# Reading a nanobody's interface with acylphosphatase

Our target is acylphosphatase from Candidatus Methanollivieraceae.

Target sequence: MRLKAMISGRVHDIGYRVFLTNIALEFGTDRFNVFNTFMEGKESVVCLIDAEEEILNALKERINTQIPDGVIIEEIKYADYKNTVPPIERCMQVLKNRRFLACENVPQQNVSFCVHQIRDLIAFSRHEIKDFVAYANL

Starting nanobody, numbered sequentially along the chain: EVQLQESGGGLVQAGGSLRLSCAASGSISNIIQRGWYRQAPGKQREVVAVITSGGSTNYVDSVKGRFTISRDNAKNTVYLQMNSLKPEDTAVYYCNVLRFNGNTYSEWGKGTLVTVSS

Modelled complex:
Amino acid sequence: MRLKAMISGRVHDIGYRVFLTNIALEFGTDRFNVFNTFMEGKESVVCLIDAEEEILNALKERINTQIPDGVIIEEIKYADYKNTVPPIERCMQVLKNRRFLACENVPQQNVSFCVHQIRDLIAFSRHEIKDFVAYANL
Amino acid sequence: EVQLQESGGGLVQAGGSLRLSCAASGSISNIIQRGWYRQAPGKQREVVAVITSGGSTNYVDSVKGRFTISRDNAKNTVYLQMNSLKPEDTAVYYCNVLRFNGNTYSEWGKGTLVTVSS
């Protein structure tokens, strides 16, 4: 089953897309996309998920109840999605530059902590984690 | 059905303080977030402060350190403590509850006017 979630509020440039992608990975979802847009002049994030109904219901519950620091929700709309949802790897490649931005916007505790969170988010891509570690150590 | 009752607005001098209250009638379930929004004349409604169902708080940058959102779940009430008020804080302040029942929806108070004079 395919789901579209449209999340409006203060949701851009604060690591929210990475957070949502991590939720999808925790549920083993292999068909997922997330991107920024504007809806009626408001910052919005769109999630596209193709999964079993039970997984989609669990994902909705997590999206509704787990809101990271810095995110302010004004509205969440859920709708059936009619088009194909791409592989989650496509979304992860797009987020590569944004992972660096999200780590730069988090208080600089240490770079290894940020790398641990990215590795957990994208656990199957050792190559992407290795590239990020090399960048962060510069 | 939930109804929101706002109180605590009024006229105050710059540098002063006000405390807004928003009491909800009835039982509120499936809460994502409660909060305060404001709308100045000729401007769009903007978020001021929110508190999530888990108790995390977030603020718009212009009020950080001056405003504090809090709640009393036993009284079904959310508060906005506004300190060090500035003329640019002049607006109608709205209470909001964001809930879900399948989709999300907002419930709004009628608003309370806050006027900050210089």

Every structure and outcome we discuss is a computer prediction, and none has been confirmed by experiment.

## 1. T104I

Our first candidate, T104I, probably impairs binding. In the starting design, our initial reference, T104 in CDR3 lies against the target's strand residue I76 and hydrogen-bonds to its backbone, both main chain to main chain and through its side chain. With isoleucine, the model cannot place the binder reliably. Losing the hydroxyl and adding bulk may both disturb this close pairing.

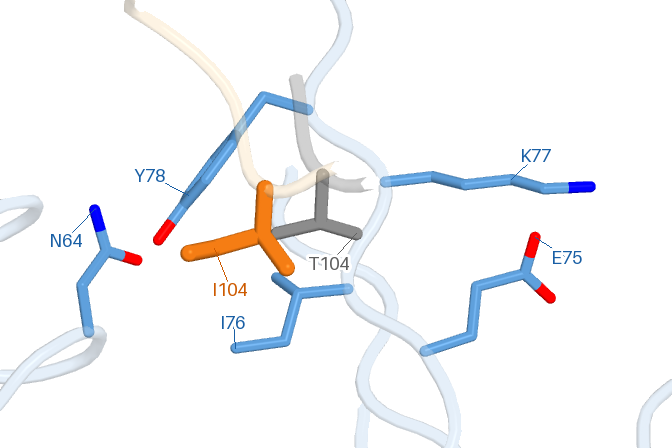
T104I beside target E75, I76 and K77, with the old side chain gray, the new one orange and target residues blue. In every panel, a dashed line is a polar contact in that particular model; a bond that most other predictions lack is treated as absent in the text.

## 2. F100Y

In silico, F100Y should raise affinity. The phenylalanine in CDR3 rests against N64 on a target helix. Tyrosine keeps that contact, reaches target T65 and forms a hydrogen bond to target E61. A hydroxyl on the ring plausibly suits this polar surface, and we carry Y100 forward.

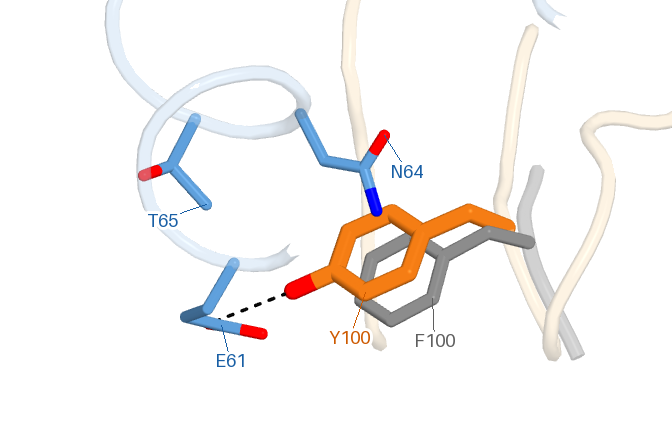
F100Y with target E61, N64 and T65.

## 3. S53Y/N58V

Introduced into the reference, S53Y/N58V produces a large predicted loss in binding. In CDR2, S53 only grazes target T65, while N58 hydrogen-bonds to the backbone of target G70 and V71 and touches G70 and I72. The candidate yields no trustworthy complex. Valine cannot make those side-chain bonds, and tyrosine adds bulk, but we cannot separate their effects.

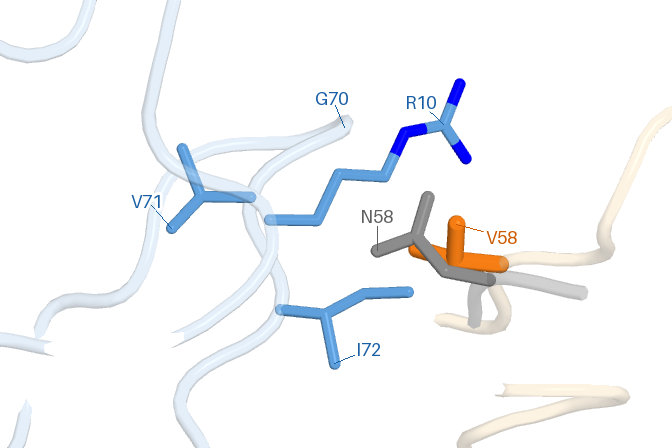
N58V with target G70, V71 and I72.

## 4. T104S

For T104S, the prediction is strongly affinity-enhancing. Serine preserves threonine's hydrogen bonds and contact with target I76, and the neighboring binder residue N103 now meets target K77. Dropping a methyl group while keeping the hydroxyl may let CDR3 settle more comfortably along the strand. S104 joins the reference.

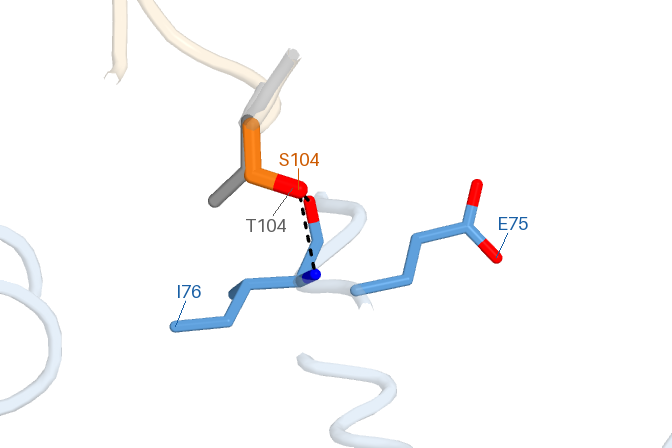
T104S with target E75 and I76.

## 5. L98F

L98F probably weakens binding a great deal. The leucine in CDR3 nestles against target I73 and E74, where a loop runs into the strand. With phenylalanine, the binder's placement becomes uncertain. Both side chains are hydrophobic, so I suspect the larger, rigid ring simply does not fit. We keep leucine.

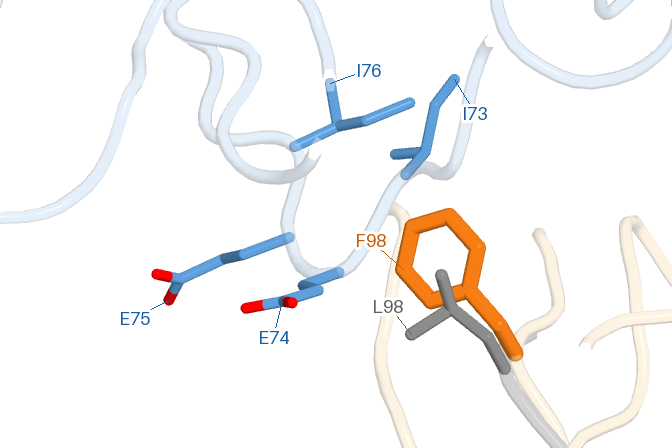
L98F with target I73, E74, E75 and I76.

## 6. I32L

In silico, I32L should lower affinity sharply. In the reference, I32 in CDR1 touches target N64 and three target isoleucines, I67, I73 and I76. Leucine retains only N64. Notice that the two side chains have the same atoms and differ in where they branch, which suggests that this hydrophobic patch is selective about shape.

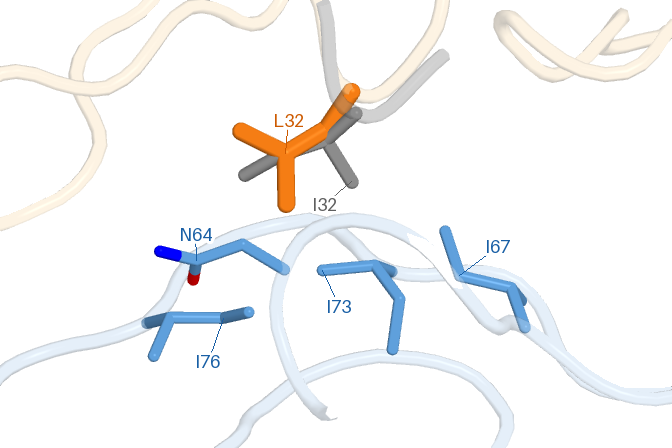
I32L with target N64, I67, I73 and I76.

## 7. Q33D/Y100W

Adding Q33D/Y100W to the reference brings a steep drop in predicted binding. Q33 in CDR1 touches target I73 and hydrogen-bonds to its backbone, while Y100 bonds to target E61 and lies along the helix. No dependable arrangement emerges for the pair. Aspartate puts a negative charge near an acidic stretch of the target, and tryptophan trades the hydroxyl for a larger ring system. Either could be responsible.

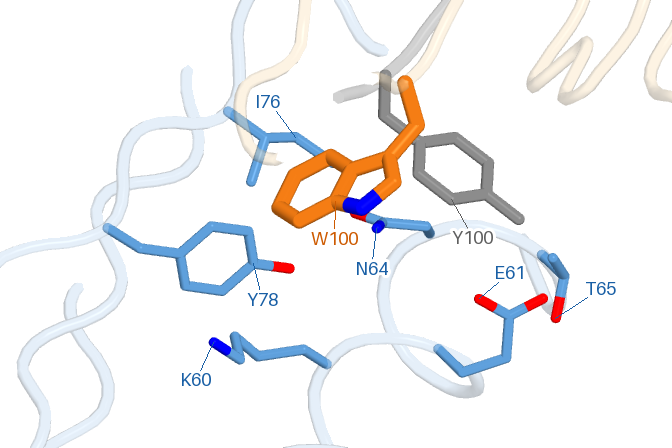
Y100W laid onto the earlier design's pose, with target E61, N64 and T65.

## 8. N58S

We can class N58S as affinity-enhancing in the model. Like asparagine, serine hydrogen-bonds to the backbone of target G70 and V71 and touches G70 and I72. The new feature lies nearby, where binder S56 gains a hydrogen bond to target D69. A shorter side chain may help CDR2 fit this loop, and S58 goes forward.

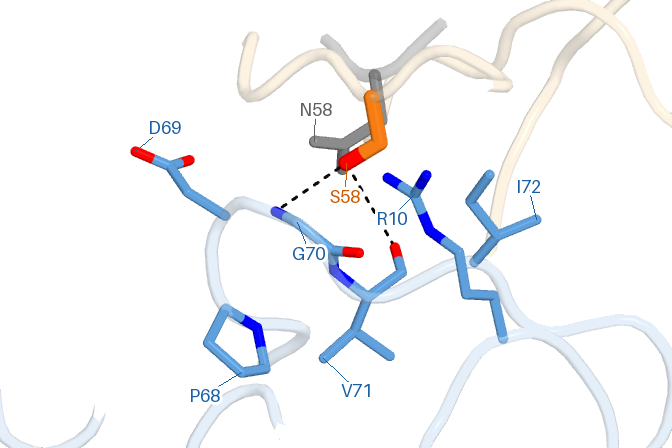
N58S with target D69, G70, V71 and I72.

## 9. S104G

S104G probably impairs binding severely. Glycine keeps the main-chain pairing with target I76 but gives up serine's other hydrogen bond and its packing there. Elsewhere, binder I32 loses target I73 and binder N103 loses target K77, although framework Y37 picks up target E74. Taken with isoleucine and threonine, this suggests that position 104 does best with a small side chain bearing a hydroxyl.

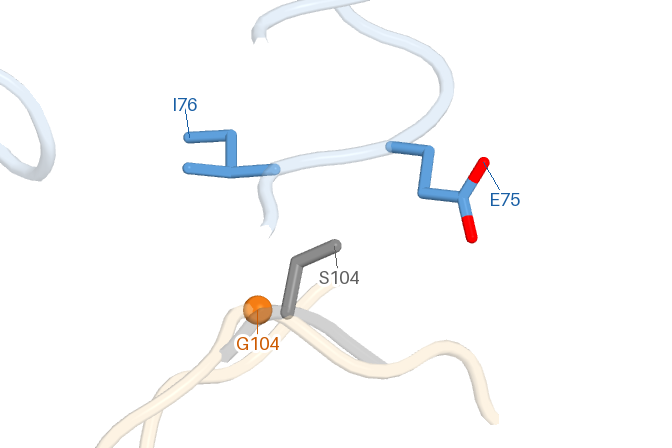
S104G with target E75 and I76.

## 10. Q33N/S58G

In silico, Q33N/S58G should improve affinity. N33 keeps glutamine's hydrogen bond to the backbone of target I73, though it no longer rests against that residue. G58 gives up serine's bonds to target G70 and V71 and merely brushes the loop.

Around them, the contacts rearrange. The backbone of binder T57 gains a hydrogen bond to target D69, and framework Y37 and V47 both meet target E74. Meanwhile, binder I32 loses target I67, and binder S56 loses its bond to target D69. Smaller residues may allow a better overall fit, but neither swap is tested alone, so the credit belongs to the pair. Both enter the reference.

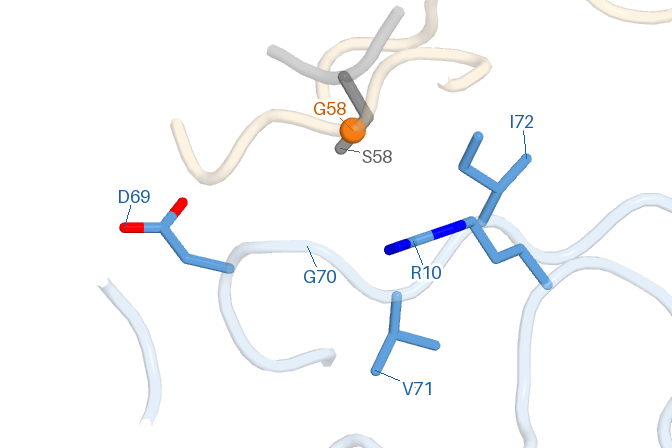
S58G with target D69, G70, V71 and I72.

## 11. I32Q/Y59S

Placed in the reference, I32Q/Y59S causes a large loss in computed binding. I32 now contacts target N64, I73 and I76, whereas Y59 in CDR2 only skims target R10 and I72. The model finds no convincing way to seat this candidate. A polar amide would seem a poor partner for the target's isoleucines, but removing the tyrosine ring could also contribute.

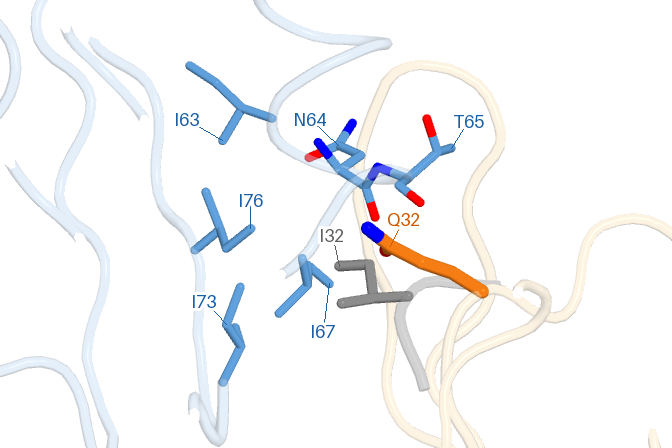
I32Q laid onto the earlier design's pose, with target N64, I67, I73 and I76.

## 12. S56E

The predicted verdict on S56E is affinity-neutral. Serine in CDR2 hydrogen-bonds to the backbone of target I67 and touches D69. Glutamate loses that bond, stays against D69 and adds contact with target P68. The changes may roughly cancel, even with two acidic residues side by side. The reference keeps S56.

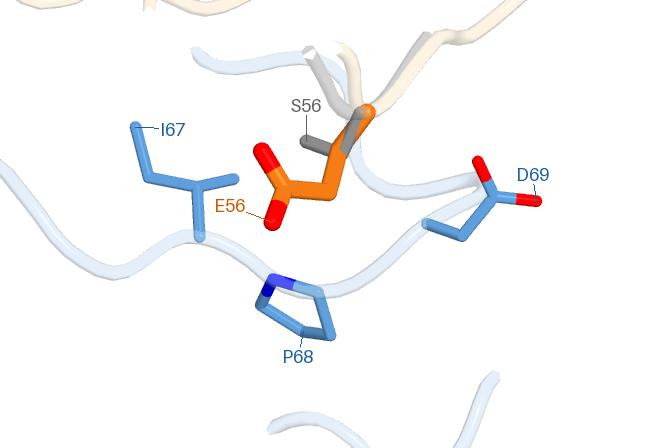
S56E with target I67, P68 and D69.

## 13. I32F/T52H

I32F/T52H probably weakens binding. F32 holds on to target N64 and I76 but loses I73, while H52 in CDR2 touches target I67 just as threonine does. Binder Y100 also loses its hydrogen bond to target E61 and its contacts with E61 and T65. The added bulk may shift the binder on the helix, though this candidate alone cannot tell us which swap does so.

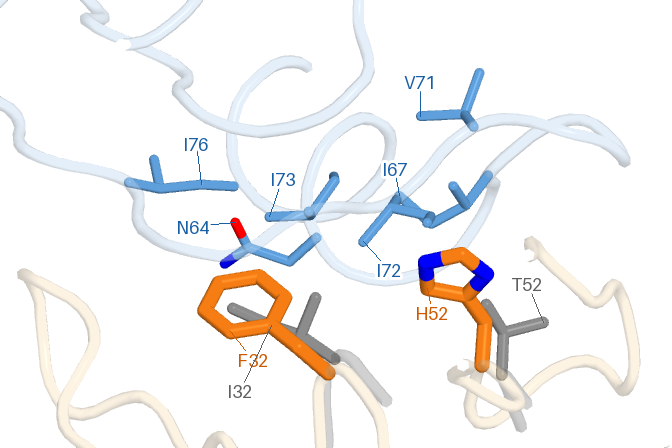
I32F/T52H with target N64, I67, I73 and I76.

## 14. T57H

In silico, T57H should leave affinity about where it is. This CDR2 residue hydrogen-bonds to target D69 and G70 through its own backbone, and histidine keeps both bonds. That likely explains why such a different side chain matters so little. We stay with T57.

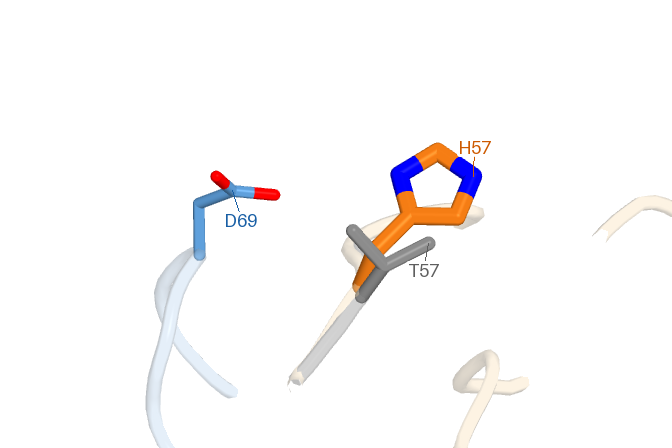
T57H with target D69.

## 15. I32F

Introduced by itself, I32F produces a large predicted loss in binding. Again position 32 keeps target N64 and I76 and loses I73, and again binder Y100 parts from target E61 and T65. So phenylalanine is enough to cause that disruption. The loss is milder when T52H accompanies it, hinting at partial compensation that the contacts do not explain.

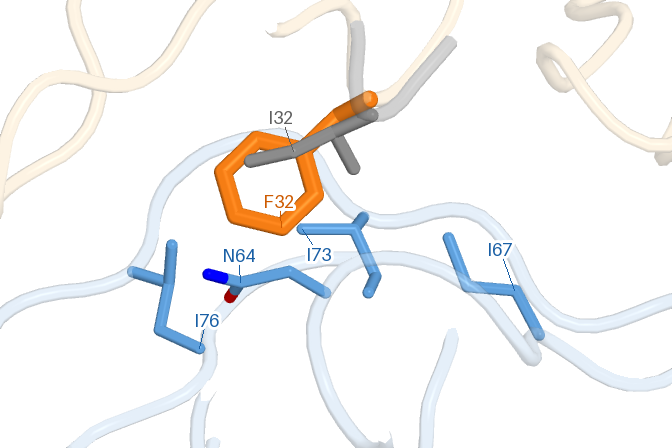
I32F with target N64, I67, I73 and I76.

## What this target wants from a binder

Our best design overall is candidate 10, which carries Q33N/N58G/F100Y/T104S relative to the start. It is predicted to bind far better than the starting nanobody, and its interface is modelled with confidence.

Final sequence: EVQLQESGGGLVQAGGSLRLSCAASGSISNIINRGWYRQAPGKQREVVAVITSGGSTGYVDSVKGRFTISRDNAKNTVYLQMNSLKPEDTAVYYCNVLRYNGNSYSEWGKGTLVTVSS

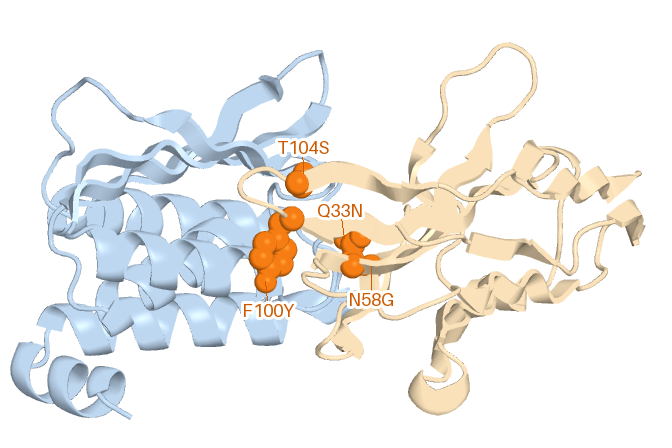
The whole final complex, with the target pale blue, the binder pale orange and side chains that differ from the start as orange spheres.

The predictions favor a binder that combines closely fitted hydrophobic side chains with hydrogen bonds to the target's backbone. Binder I32 and L98 supply the fit around target I73, and each beats every alternative tried. In CDR3, the model prefers tyrosine at 100, bonding to target E61, and serine at 104, pairing with target I76.

Along the target loop from I67 to I73, it favors a small residue at binder position 58: serine over asparagine, and glycine when accompanied by N33, whose neutral amide bonds to the backbone of target I73. Binder positions 56 and 57 each tolerate the one swap tried. Binder Y37, V47 and V50 cover target I72 and E74, and binder D61 forms a salt bridge with target R10, but these positions remain untested.

The swaps to avoid, by these predictions, are leucine at 32, an aromatic ring at 32 or 98, and isoleucine or glycine at 104. S53Y/N58V, Q33D/Y100W and I32Q/Y59S are also disfavored, though we can judge them only as pairs.